A proline juts from a loop just beyond a helix in the Fe-S cluster assembly protein HesB from Propionibacteriales, marking one edge of the site this nanobody faces.

The target, possibly one domain of the protein: MLALTENVTEIVKHLTDEVPAVAGIRIATEPDGQSLSVSPADQAAPTDQVIEQDGATVYVDESATALLDDKVLDGGVDAEGNIEFALGQQA

The starting nanobody: QVQLQESGGGLVQAGGSLRLSCAASGRTSGIFEMAWFRQTPGKEREFVAAIDLGDGRTLYADSVKGRLTISRGNAKNTVSLQMNVLKPDDTAVYYCAAWKSEGMGLKRYWGQGTQVTVSS

Predicted structure:
């Protein structure tokens, strides 16, 4: 199961506080099947894996579940307020 | 790259109304939220209102509830802020903002701002 850093849980909580109709973020594969994308989400799709941690919600699209099972999601916010997520390996 | 352009600012008497508009142009695919912020000299930028561009849900700062209304405009990626019963405390530069999804990132864009001045 995808693990979340504290950076990610804080980013997601902040986003849901400031953006209407956003309950969390959703991770899916891009059409090329090799890249991942993050988008806002207001609810889980029927086949999503739902991860709730420290008041943050991350939805993993069915297409990405196996790819992310052994990963850690990390993230950061730059000085302009932009958010970037990145993947690492679980220990 | 996204450009945001505000319009509709000006001088108005207390109790009056103004309507601000903001249009996004450039690489606008992936914009999911647009918002208004405001700033007075010497203070940090303050959230005013936001709207989800997909379903139209809104969020307002407590200080403006019932007086200011954000809505989606007729053109794609356009929002407006209807400002009613204006008070001198509403005097500020009003900035349009947008959130855009870009791969594994979420990026924030800002307009240049439009001045709103409410005289007593």

Numbering is sequential along each chain, rather than by an antibody scheme. The structures are computed, and every verdict on binding is a prediction, never a measurement.

That proline is the target's Pro20. The binder's CDR1 and CDR2 gather around its loop, while CDR3 makes backbone hydrogen bonds to the target's strands at Val38, Ile83 and Phe85. The starting nanobody is our working design until a trial improves on it.

True or false: changing the binder with E33A and L106I alters predicted binding very little. True, and the working design stays. In CDR1, Ala33 only grazes the target's Val19, where glutamate lay against Val19 and Pro20. In CDR3, Ile106 keeps leucine's backbone bond and contact with the target's Ile83 but lets go of Leu15. Together, these losses seem tolerable.

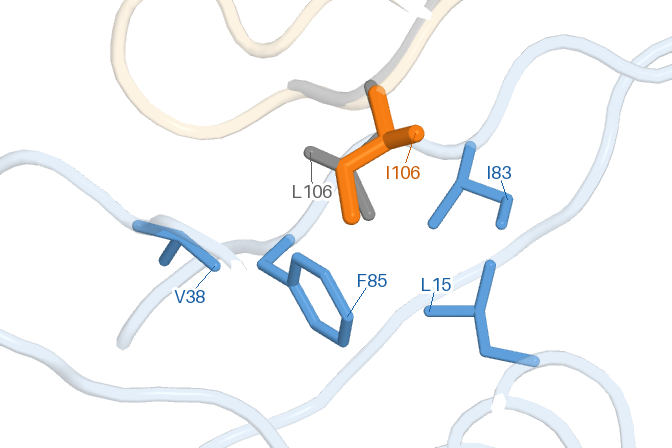
L106I near the target's Leu15, Val38, Ile83 and Phe85, with the old side chain gray, the new one orange and target residues blue. Throughout, dashed lines are the polar contacts of just the one model drawn; some don't hold up in repeat predictions, and the text doesn't count them.

Should R57F with L59I be considered a gain-of-binding variant? No, it is predicted to lose binding. In CDR2, Phe57 rests against the target's Asp42 but cannot replace arginine's salt bridge to it. Ile59 adds the target's Ala21 to its Pro20 contact, apparently too little compensation.

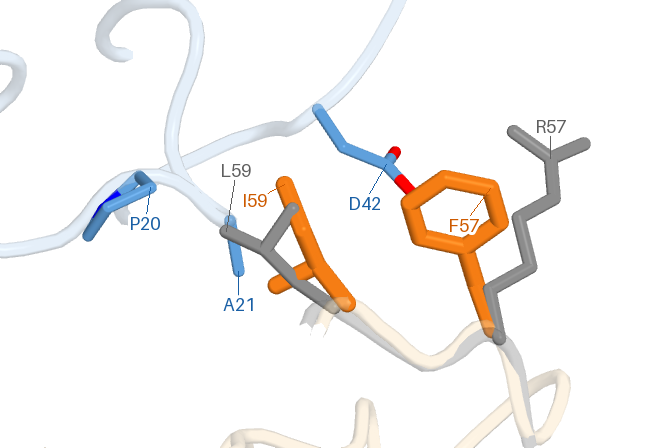
L59I and R57F near the target's Pro20, Ala21 and Asp42, with the old binder laid onto the new pose.

Would D52N with G103F hurt the binder's grip? Yes, predicted binding weakens. Asn52 gains a hydrogen bond to the backbone of the target's Pro20, but Phe103 meets Ser35 and loses glycine's backbone bond to Val38. The binder's Met104 also leaves Ser37 and Val38, and the Asp42 salt bridge goes. A bulky ring may disrupt the close backbone approach that glycine allows.

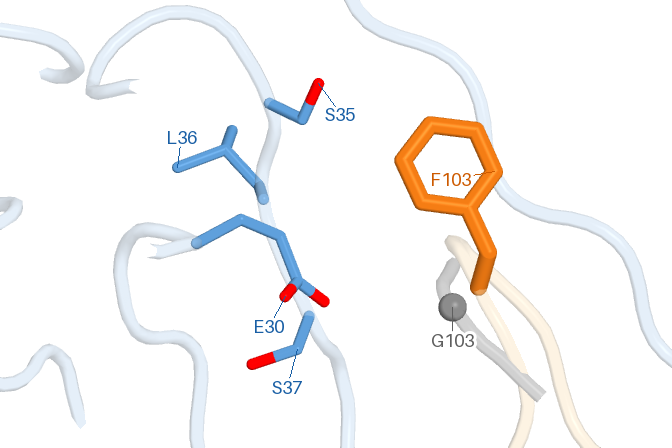
G103F near the target's Glu30, Ser35, Leu36 and Ser37.

Would the binder bind better or worse after R57E, L59F, S101N and R108L? Far worse, by prediction. Glu57 sets a negative charge beside the target's Asp42, and Leu108 loses arginine's hydrogen bond to Asn82. Phe59 trades the target's Pro20 for Ala21, and Asn101 settles against Ser39. No single change can be blamed.

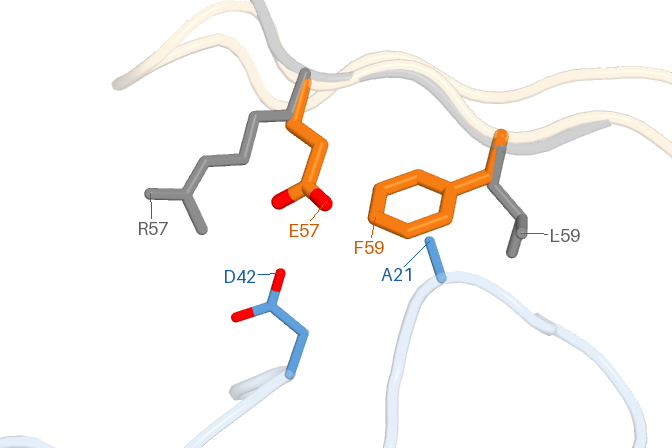
L59F and R57E near the target's Ala21 and Asp42, with the old binder laid onto the new pose.

True or false: L106Q with R108H leaves binding much as it was. False; predicted binding deteriorates sharply. The variant cannot be placed reliably, so its contacts are unknown. Leucine lay against the target's Leu15 and Ile83, and a polar amide plausibly suits those greasy neighbours poorly, though His108 may contribute.

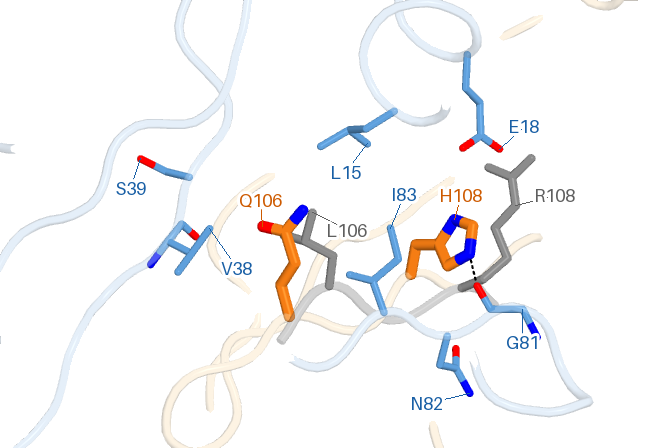
L106Q and R108H near the target's Leu15, Glu18, Asn82 and Ile83.

Is E33S with K107Y a gain-of-binding variant? Yes, it is predicted to gain, and it becomes the working design. Tyr107 keeps lysine's contact with the target's Asn82 and extends along the strand to touch and hydrogen-bond with Glu84. Ser33 merely brushes the proline loop, while the binder's Leu106 picks up Phe85. The added strand contacts may explain the gain.

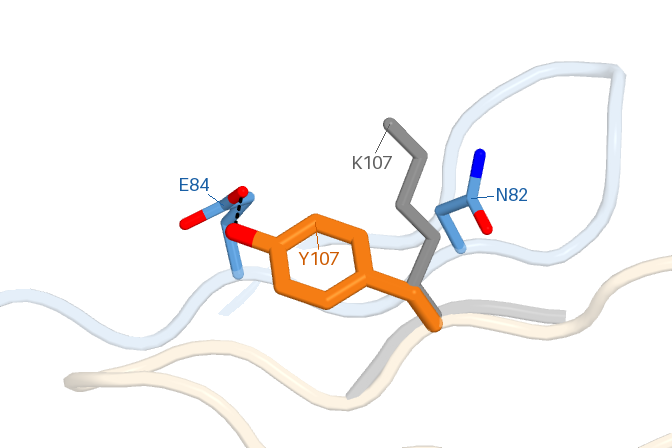
K107Y beside the target's Asn82 and Glu84.

Would R57H with Y107R loosen the grip? Yes, binding is expected to weaken. His57 keeps the target's Ala21 but loses the Asp42 salt bridge. Arg107 touches only Asn82, giving up Glu84 despite their opposite charges. Either loss could matter.

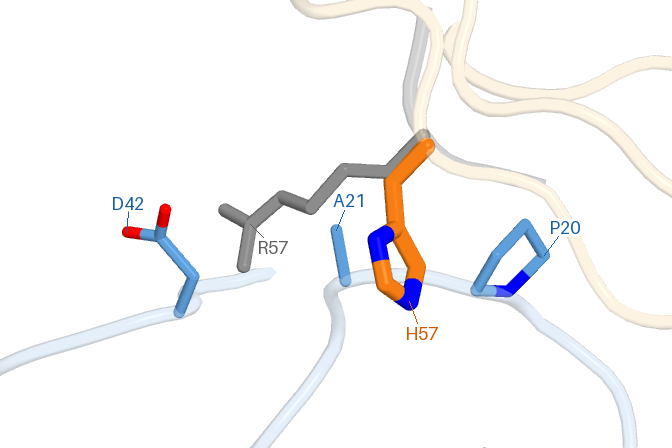
R57H near the target's Pro20, Ala21 and Asp42.

Is binding better or worse after F32P, D52S, T58V and L106F? Worse, the prediction says. Phe106 reaches further than leucine, adding the target's Ile25, Val38, Ser39 and Pro40, though no longer nestling against Ile83. But Pro32 loses the target's Val19, and the binder's Arg57 loses its salt bridge. Ser52 and Val58 keep much the same contacts. A benefit from one change could be hidden in such company.

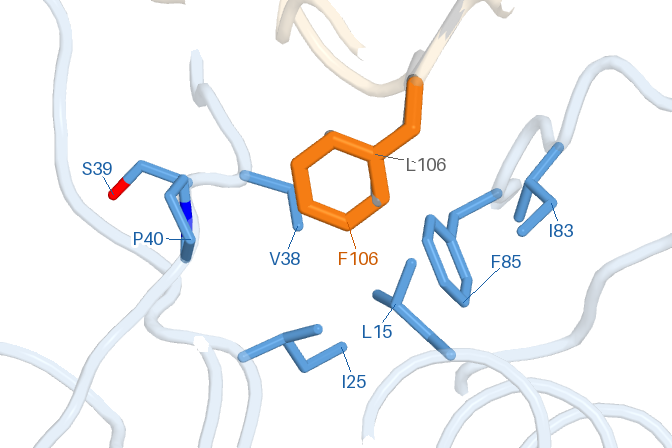
L106F among the target's Leu15, Ile25, Val38, Pro40, Ile83 and Phe85.

True or false: S33I, L59I, S101L and L106I together make little difference. False; predicted binding falls steeply, and no trustworthy arrangement emerges. The binder's Ser33 and Ser101 only skimmed the target, so larger side chains might crowd it, but there are no contacts to check this against.

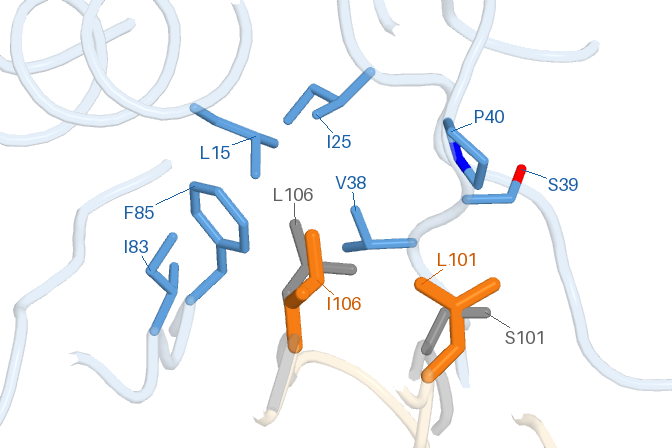
L106I and S101L near the target's Leu15, Val38, Ser39, Pro40 and Ile83.

Should F32S, D52E, L59S and L106M count as a gain? No, the modelled loss is large. Met106 reaches the target's Ile25, Val38, Ser39 and Pro40 but drops Leu15 and Phe85. Ser32 loses the target's Val19, Glu52 finds no steady partner, and Ser59 shifts from Glu18 to Ala21. Stripping hydrophobic bulk from around the proline loop is one likely cost.

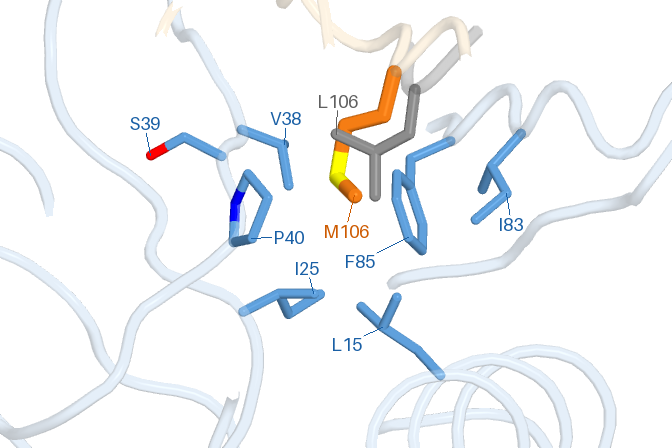
L106M among the target's Leu15, Ile25, Val38, Pro40, Ile83 and Phe85.

Would L59R with S101I hurt the grip? Yes, severely, according to the prediction. Arg59 leaves the target's Glu18 to touch Pro20 and bond to the backbone of Asp17, and Ile101 presses on Ser39 and Pro40. Those look like gains, but the binder's Phe32 loses Val19, perhaps because extra bulk shifts the fit.

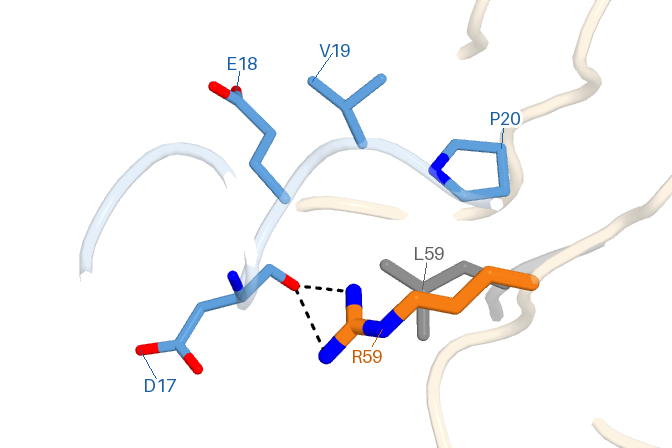
L59R near the target's Asp17, Glu18, Val19 and Pro20.

Would binding be better or worse after L106F and R108L? Better, by prediction, so this becomes the working design. Phe106 retains the target's Leu15, Ile83 and Phe85 and adds Ile25, Val38, Ser39 and Pro40, filling a largely hydrophobic pocket between helix and strands. Leu108 keeps the backbone bond to Asn82 but gives up a salt bridge that arginine had formed with Glu18. The ring is thus the likelier source of the gain.

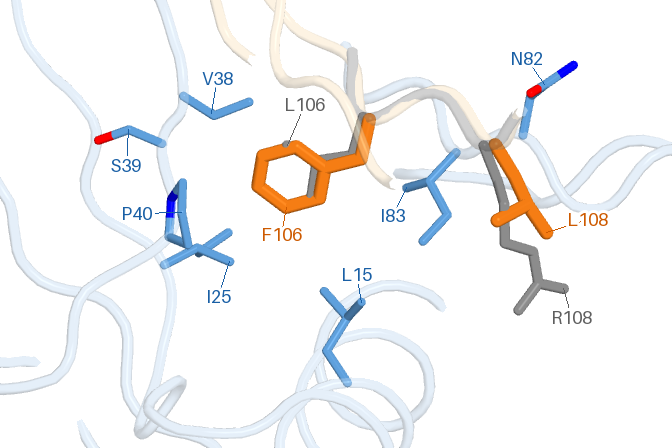
L106F and R108L near the target's Leu15, Ile25, Val38, Asn82 and Ile83.

True or false: D52N, R57E, Y107L and L108R barely alter binding. False; predicted binding improves, and all are carried into the working design. Asn52 donates a hydrogen bond to the backbone of the target's Pro20, which a charged aspartate cannot. Arg108 restores the Glu18 salt bridge and touches Gly81, and the binder's Trp99 now bonds to Glu18 too. Meanwhile Glu57 forfeits the target's Asp42 and Leu107 forfeits Glu84, so neither interaction is indispensable.

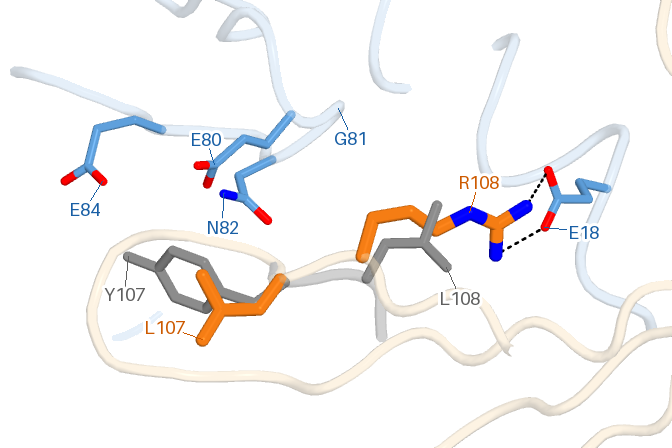
L108R and Y107L near the target's Glu18, Gly81, Asn82 and Glu84.

Does reverting with N52D and F106L gain binding? No, it brings a large predicted loss. Asp52 gives up the bond to the target's Pro20 and touches Ala21 instead, while Leu106 withdraws from Ile25, Val38, Ser39 and Pro40. The pair evidently matters, though we cannot apportion the loss.

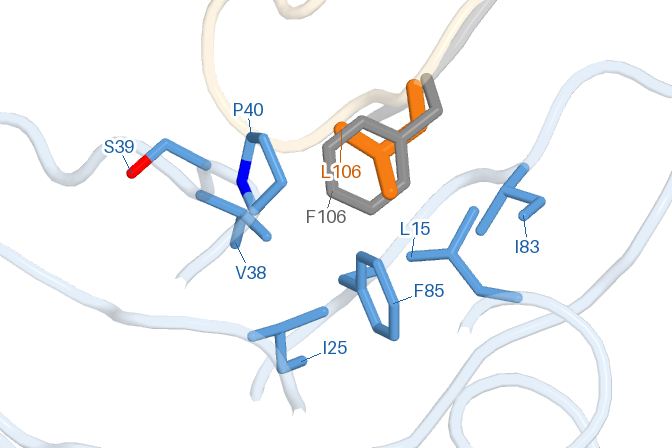
F106L among the target's Leu15, Ile25, Val38, Pro40, Ile83 and Phe85.

Would N52K with L59N weaken the grip? No, predicted binding holds steady, and the working design stays. Lys52 trades the Pro20 hydrogen bond for one to the backbone of the target's Ala21, touches Val22 and forms a salt bridge with Asp42. Asn59 still touches Pro20 and bonds to the backbone of Asp17 and Glu18. The new bonds may only repay the cost of taking polar groups out of water.

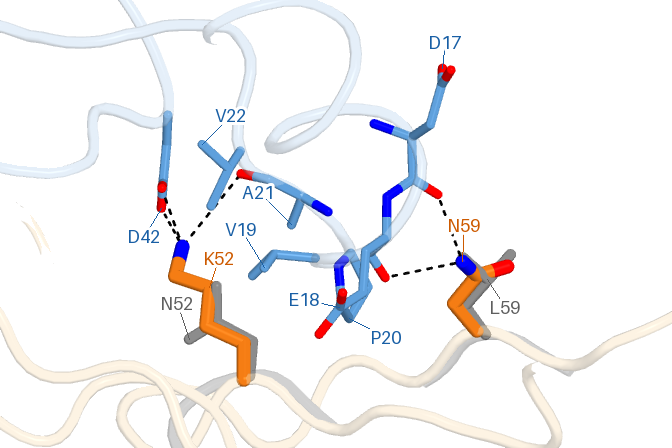
N52K and L59N near the target's Asp17, Glu18, Pro20, Ala21 and Asp42.

Better or worse after S33V, W99T, L107W and R108T? Worse, as modelled. Thr99 loses tryptophan's contacts with the target's Leu15 and Ile83 and its bond to Glu18, and Thr108 loses the Glu18 salt bridge. Val33 still touches the target's Val19 and Trp107 adds Glu84, apparently without making up the deficit.

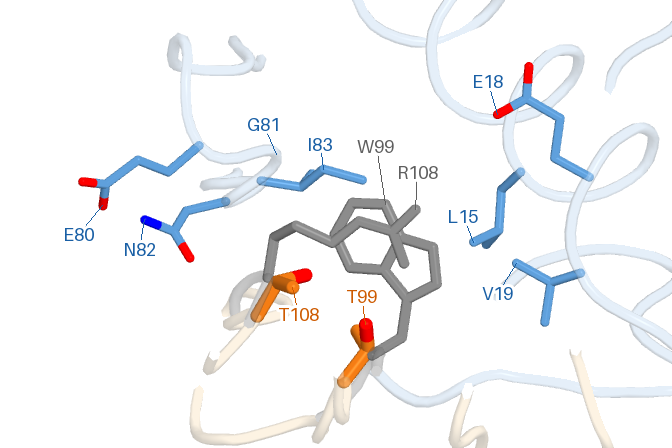
R108T and W99T near the target's Leu15, Glu18, Gly81 and Ile83.

True or false: S101E with F106Q has little effect. False; predicted binding drops heavily, and the complex cannot be modelled with confidence. Glutamine again replaces a hydrophobic side chain facing the target's pocket, and Glu101 puts a charge where serine skimmed Val38, Ser39 and Pro40. Either could be costly.

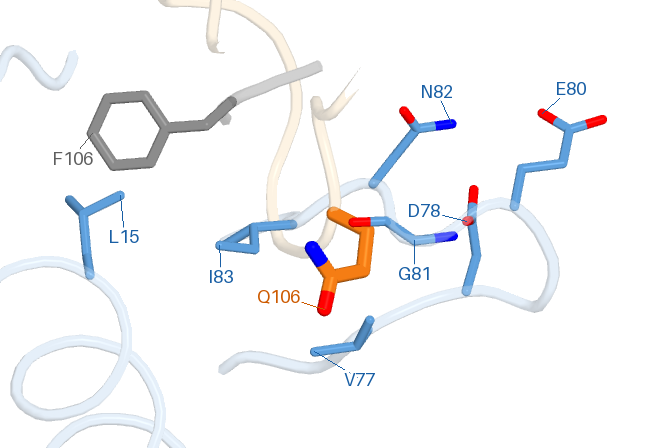
F106Q near the target's Leu15, Asn82 and Ile83, with the variant laid onto the earlier design's pose.

Should F32M with M104I be considered a gain? No, predicted binding is far worse. Met32 keeps the target's Val19 and Pro40 but loses Leu15. Ile104 keeps methionine's contacts with the target's Leu36 and Ser37 and its backbone bond to Phe85, even adding Val38. These small differences do not explain so large a drop.

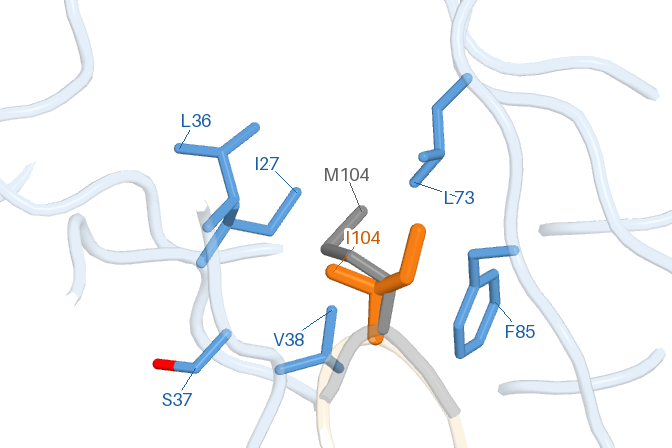
M104I near the target's Leu36, Ser37, Val38 and Phe85.

The best design overall therefore carries E33S, D52N, R57E, L106F and K107L, with Arg108 restored. It has a confidently modelled interface and is predicted to bind far better than the start.

Its sequence: QVQLQESGGGLVQAGGSLRLSCAASGRTSGIFSMAWFRQTPGKEREFVAAINLGDGETLYADSVKGRLTISRGNAKNTVSLQMNVLKPDDTAVYYCAAWKSEGMGFLRYWGQGTQVTVSS

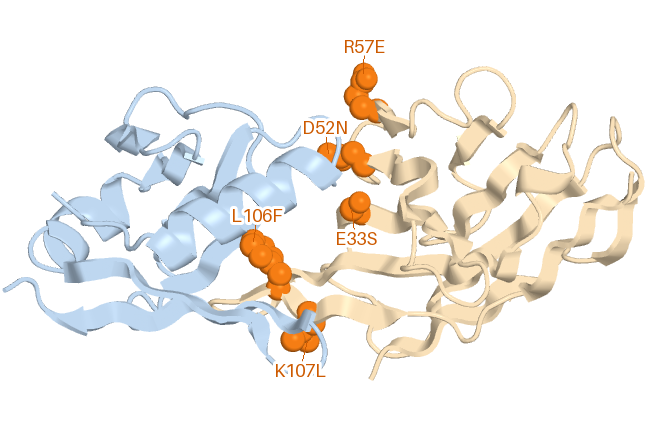
The whole final complex, with the target pale blue, the binder pale orange and side chains that differ from the start as orange spheres.

What does this target want? The predictions favor a CDR3 whose backbone bonds to the target's strands through Gly103, Met104 and Phe106, with the Phe106 ring filling the pocket lined by Leu15, Ile25, Val38, Pro40, Ile83 and Phe85. They favor the binder's large Phe32 and Trp99 against the target's Leu15, with Trp99 and Arg108 engaging Glu18. At binder position 52 they favor a hydrogen-bond donor, asparagine or lysine, for the proline loop's backbone. Binder positions 33 and 101 do well as serine, while 57, 59 and 107 allow some variety in the right company.

They disfavor glutamine at binder position 106, bulk at 101 or 103, and replacing Phe32, Trp99 or Met104. Every change came alongside others, so each of these preferences remains an inference.